# Substitutions in a minibinder against WhiB

The target is the transcriptional regulator WhiB from Prauserella.

Target sequence: MMPADWRLSAACRGHKDADLFFAPQTPVNVERALEICHDCPVQADCADEALTARIEHGIWGGLTEDDRAAIWRHELWEAAQTR

Starting binder sequence: PRGLRYGIYREGDRIEAIFAIINENNRVFLVRALVEDGRMRMRVRHPRVTPEELREIRRIVERVIREFEARQ

Structure prediction before any mutation:
Amino acid sequence: MMPADWRLSAACRGHKDADLFFAPQTPVNVERALEICHDCPVQADCADEALTARIEHGIWGGLTEDDRAAIWRHELWEAAQTR
Amino acid sequence: PRGLRYGIYREGDRIEAIFAIINENNRVFLVRALVEDGRMRMRVRHPRVTPEELREIRRIVERVIREFEARQ
């Protein structure tokens, strides 16, 4: 089975307001993006991919750039502690 | 939970945390928590979280923060 099918089904990709996901992350823009992501059947895959592949820009699966950066910063710190 | 990624930071007398939680129904919750004066406050950024989901989220957040505090 081809694993890329979730990307073709993602509400944030190809949506009529897709530019929103790469626009400045103001509270209004984030709120609008979250409403779209909440209804997305592949929200989990989208968020997981962005965190795992270290996708720095845009809103993915309801996660802002700052959300993901904060998570990554801790993970790097934690990895350094357990070496 | 089906997935859990998070960041936790000590900033003076505060602990600030962010969680991306994927539950068993593939719903994604962004949670921000603050521990200050021995008390935890959290906010779930999701348009429609159920009481059951909120209880599970709180349980996860409290566990992770407790484990972080134990290592400090």

Every structure and every effect on binding described here is predicted by computation, not measured.

## The binder's central strands

Round 1 makes Ile18Phe on the second strand, where isoleucine rests against target Asp67 and Ala70. By the model, this variant is far less likely to bind than the starting design. The ring meets target Ala70 and His74, while binder Tyr6 and Ile8 lose their contacts with His74, suggesting that the extra bulk fits poorly.

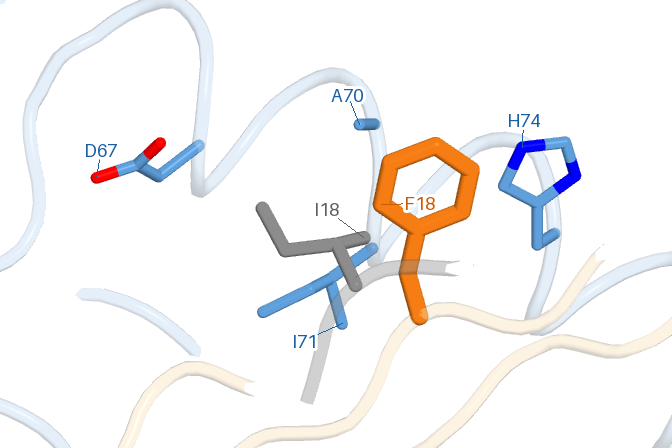
Ile18Phe, with the old side chain gray, the new one orange, and target Asp67, Ala70, Ile71 and His74 blue. In every panel, a dashed line is a polar contact in that particular model; a bond that most other predictions lack is treated as absent in the text.

Round 2 tests Ala20Glu, replacing a methyl group that touches target Leu63. The model finds binding far less likely. It cannot place this variant reliably, so the new contacts are unknown, but burying a larger, charged group beside a leucine is plausibly costly.

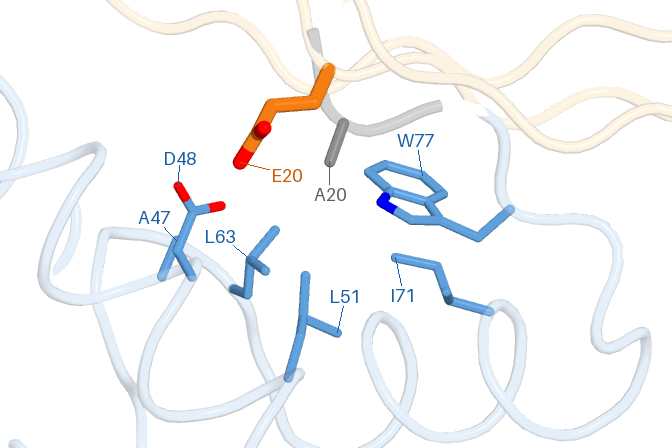
Ala20Glu, shown with target residues including Leu51, Leu63 and Ile71.

Round 3 introduces Asn26Met + Val28Thr on the third strand. Asn26 grazes target Ala44, and Val28 lies against target Gln43, Ala44 and Ala47. The pair is predicted to be less likely to bind. Methionine finds no lasting partner, and threonine keeps only Gln43. A hydroxyl may suit the target's alanines poorly, although either substitution could be responsible.

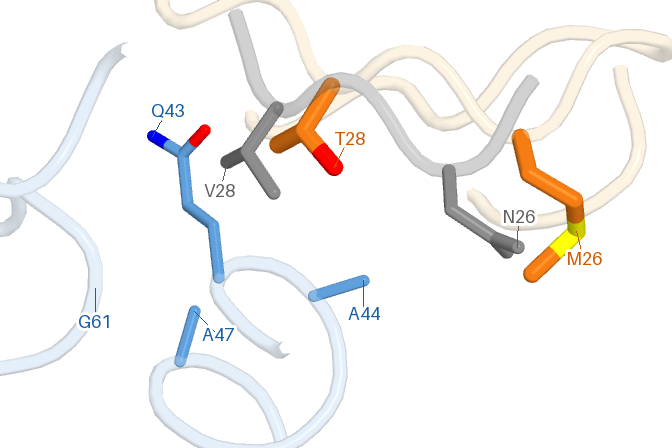
Asn26Met + Val28Thr, with target Gln43, Ala44, Ala47 and Gly61.

## Around target His38 and Glu78

Round 4 makes His46Val in a binder loop, where histidine touches and hydrogen-bonds to target His38. The variant is more likely to bind, by the model, and replaces the starting sequence as the working design. Valine has no stable target contact. Elsewhere, binder Arg2 gains a salt bridge to target Asp45 and binder Ile18 reaches target Ile71, while binder Tyr6 and Ile8 release target His74. The benefit may therefore come indirectly, from a shift in how the binder sits.

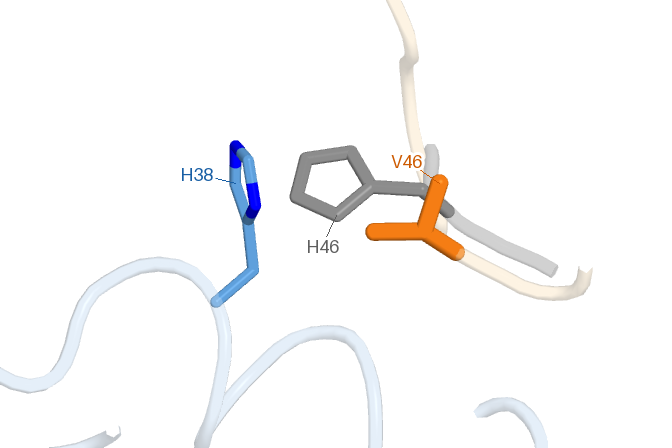
His46Val, with target His38.

Round 5 applies Leu4Val + Phe68Trp at two positions without a persistent target contact. Binding becomes more likely in the model, and both substitutions join the working design. Val4 still has no partner, but Trp68 hydrogen-bonds to target Glu78, as its ring NH allows. Binder Arg2 adds a salt bridge to target Asp48, binder Arg5 bonds to the backbone of target Leu51, and binder Tyr6 regains target His74. Neither substitution can be credited alone.

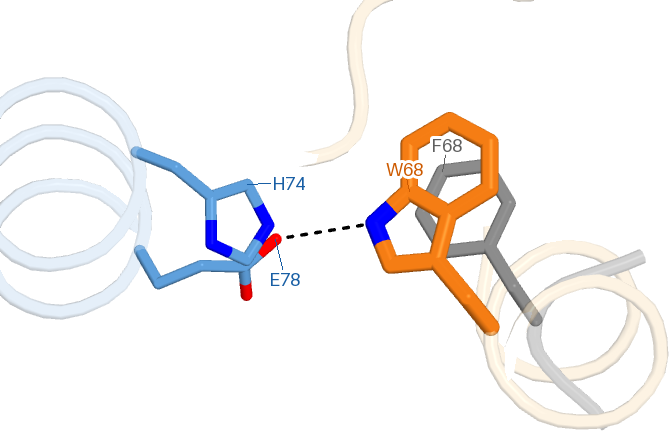
Phe68Trp, with target His74 and Glu78.

Round 6 combines Ala20Ser + Arg48Tyr. Ala20 touches target Leu63, while Arg48 lies against target His38 and pairs with target Asp39. The model rates the combination less likely to bind. Serine only brushes target Leu51, Leu63 and Ile71. Tyrosine stays on His38 and adds a backbone hydrogen bond, but the Asp39 salt bridge disappears, as do those of binder Arg2. Either added polarity at a nonpolar patch or lost charge pairing could explain this.

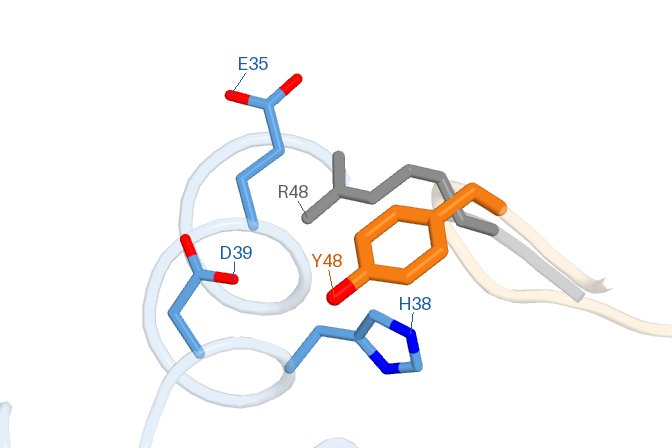
Arg48Tyr, with target Glu35, His38 and Asp39.

## The sheet face and its first strand

Round 7 places Ile18Phe in the current working design, whose isoleucine contacts target Asp67 and Ala70. The result is far less likely to bind, according to the model. Phenylalanine holds no consistent contact, and binder Ala20 loses target Leu63, as though the ring were unsettling the neighbouring sheet.

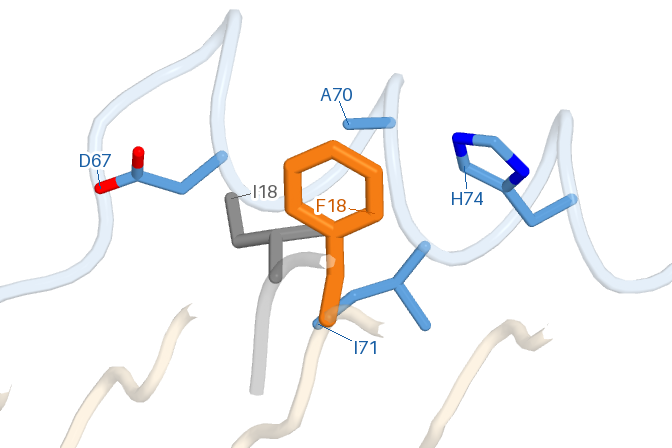
Ile18Phe, with target Asp67, Ala70, Ile71 and His74.

Round 8 tests Val28Leu. The valine now touches target Gln43, Ala47 and Leu63 and makes a backbone hydrogen bond to Gln43. Leucine leaves the design less likely to bind in the model. It keeps the packing with Gln43 and Ala47 but loses Leu63 and the hydrogen bond, and binder Arg2 loses its salt bridges. Both side chains are nonpolar, so size and shape probably matter here.

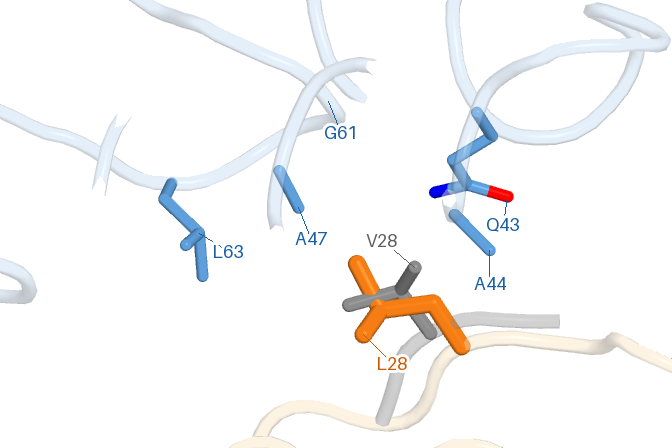
Val28Leu, with target residues including Gln43, Ala47 and Leu63.

Round 9 makes Tyr6Phe, where tyrosine meets target His74 through packing and a backbone hydrogen bond. By the model, the variant is about as likely to bind, and the working design keeps tyrosine. Phenylalanine retains the packing without the bond, suggesting that the hydroxyl is dispensable.

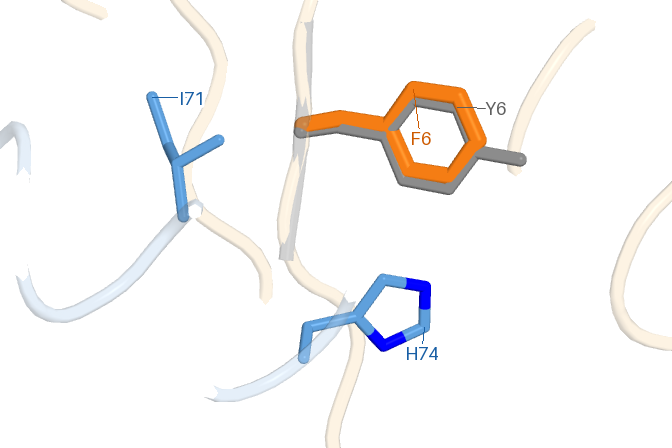
Tyr6Phe, with target Ile71 and His74.

Round 10 introduces Ile22Val + Leu30Tyr. Ile22 touches target Ala44, Ala47 and Asp48, and Leu30 sits against target Leu63 and Asp67. Binding is predicted to be far less likely. The shorter valine reaches only Ala44, tyrosine merely skims Leu63, and binder Arg2 loses its salt bridges. Poorer packing is a likely cause, though the two effects cannot be separated.

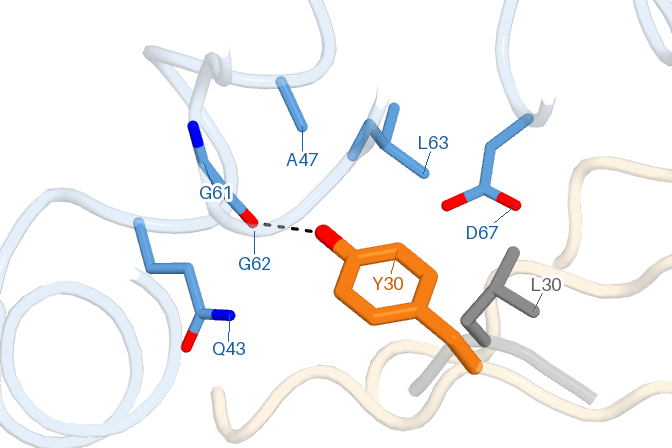
Leu30Tyr, with target residues including Gly62, Leu63 and Asp67.

Round 11 tests Tyr9Leu. The tyrosine lies against target Arg73 and His74 and hydrogen-bonds to the backbone of target Ala70 and His74. The model judges this variant far less likely to bind. Leucine makes only a glancing contact with His74, probably because it has neither the reach of the ring nor a hydroxyl for bonding.

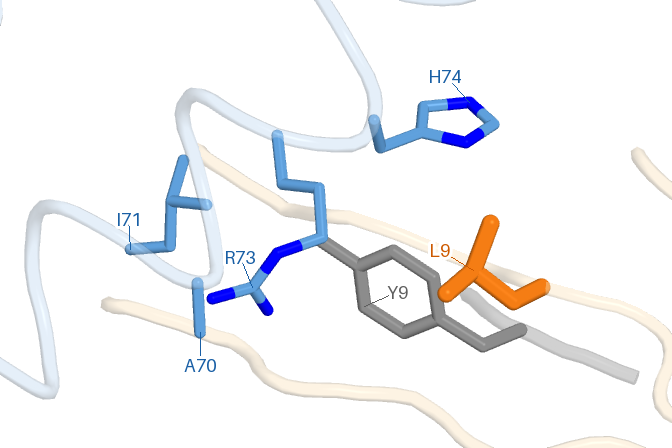
Tyr9Leu, with target Ala70, Ile71, Arg73 and His74.

Round 12 makes Ile8Gly, removing a side chain from a position in light contact with target His74. The design becomes far less likely to bind, by the model. Yet glycine makes a backbone hydrogen bond to His74, and contacts elsewhere are both gained and lost, so the interface offers no clear explanation. Glycine may destabilize the binder's strand, a conformation that isoleucine favors.

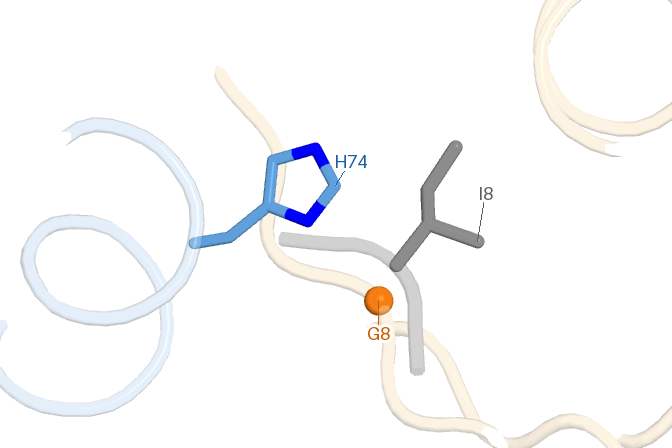
Ile8Gly, with target His74.

## Binder strands, loop and helix

Round 13 tests Asn26Gly. The asparagine now touches target Val42 and hydrogen-bonds to the target backbone at Cys40, Pro41, Gln43 and Ala44. In the model, this variant is more likely to bind, and it becomes the working design. Gly26 forms a hydrogen bond between its own backbone and that of Ala44. Neighbouring binder Arg27 gains bonds to Gln43 and the Cys40 backbone, although binder Ile22 loses some packing. Glycine may let the two main chains approach more comfortably.

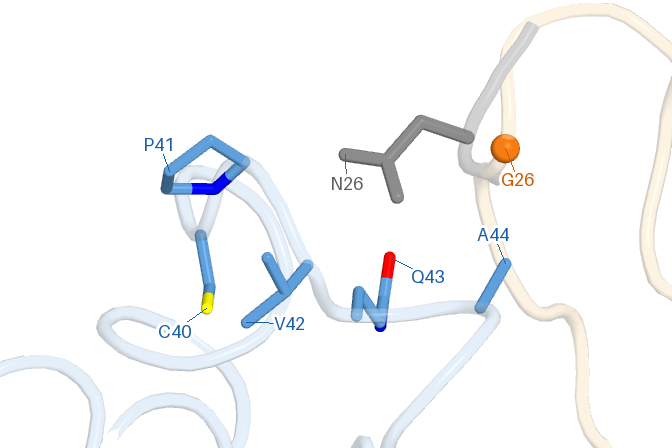
Asn26Gly, with target Cys40, Pro41, Val42, Gln43 and Ala44.

Round 14 combines Ile18Phe + Pro51Arg. Ile18 contacts target Asp67 and Ala70, while Pro51, in the binder's helix, has no regular target partner. The pair is far less likely to bind, the model predicts. Arg51 also lacks a partner, Phe18 meets target Asp67 and Ile71, and binder Arg32 loses its salt bridge to Asp67. The earlier rounds suggest that phenylalanine could suffice to cause the drop, but the effect of Pro51Arg alone is unknown.

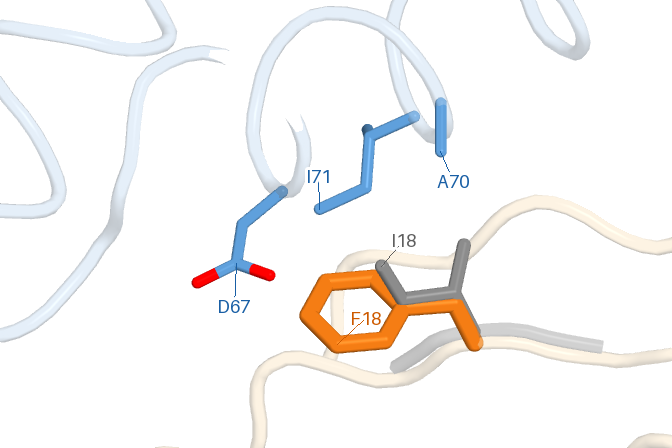
Ile18Phe, with target Asp67, Ala70 and Ile71.

Round 15 applies Ile18Phe by itself, at the same site against target Asp67 and Ala70. Binding is again far less likely in the model. The ring only grazes Ala70, and the salt bridge from binder Arg32 is again lost. Pro51Arg is thus unnecessary for the drop, and the ring's differing contacts across rounds suggest that it finds no good seat.

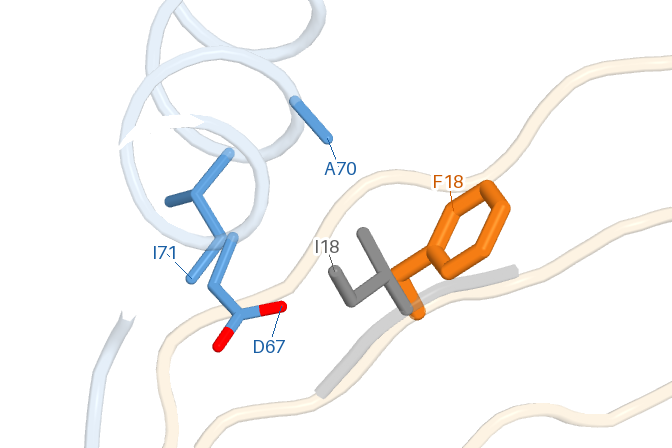
Ile18Phe, drawn beside target Asp67, Ala70 and Ile71.

Round 16 makes Asp13Gly at a loop position with no sustained target contact. The predicted likelihood of binding is essentially unchanged, and the substitution is not kept. Glycine does not engage the target either, consistent with a tolerant site outside the interface.

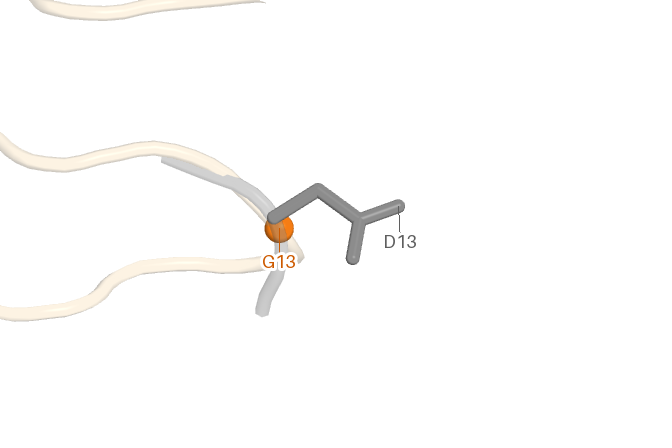
Asp13Gly, with no target residue near enough to draw.

Round 17 tests Glu69Arg, reversing a helix charge that has no steady partner on the target. The model finds the variant about as likely to bind, and the working design stands. Arginine gains no stable contact, and binder Trp68 loses its bond to target Glu78, which suggests that this bond is not essential.

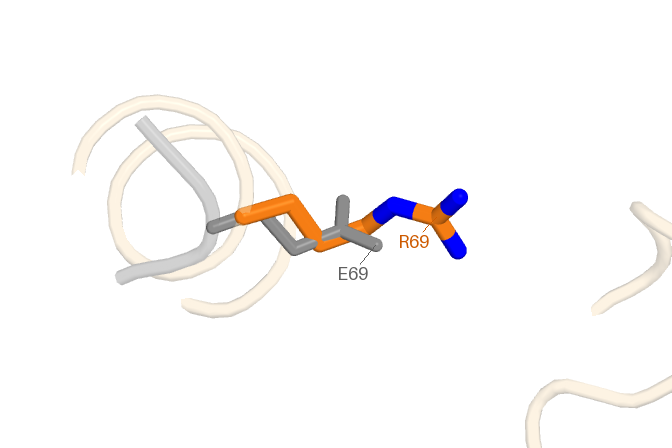
Glu69Arg, with no target residue close enough to show.

## The whole interface

The best design carries Leu4Val + Asn26Gly + His46Val + Phe68Trp. By the model, it is far more likely to bind than the starting design, and its interface is predicted with confidence.

Final binder sequence: PRGVRYGIYREGDRIEAIFAIINENGRVFLVRALVEDGRMRMRVRVPRVTPEELREIRRIVERVIREWEARQ

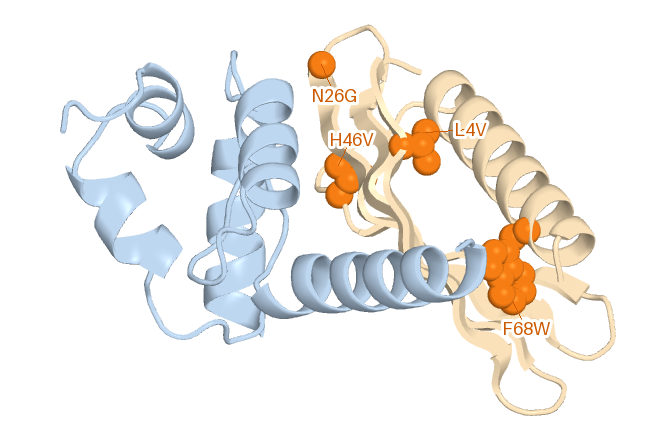
The final complex, with the target pale blue, the binder pale orange, and side chains that differ from the start as orange spheres.

The predictions favor a sheet with closely fitted nonpolar side chains. Binder Ala20, Val28 and Leu30 gather around target Leu63, binder Ile22 meets target Ala44, and binder Ile18 fits against target Asp67 and Ala70. Near target His74, they favor tyrosine at binder position 9 and a strand-forming residue such as isoleucine at 8, while position 6 accepts tyrosine or phenylalanine.

Around this core, binder arginines pair with the target's acidic residues: Arg2 with Asp45, Arg5 with Glu75, Arg32 and Arg45 with Asp67, and Arg48 with Glu35 and Asp39. None of these arginines is tested alone. The model also prefers binder Gly26 beside the target backbone, valine over histidine at 46, and Val4 with Trp68 as a pair.

The predictions argue most strongly against phenylalanine at binder position 18, glutamate at 20, leucine at 9, glycine at 8, and Ile22Val + Leu30Tyr. They also disfavor leucine at 28 and, on the weaker evidence of paired substitutions, hydroxyl groups at 20 and 28.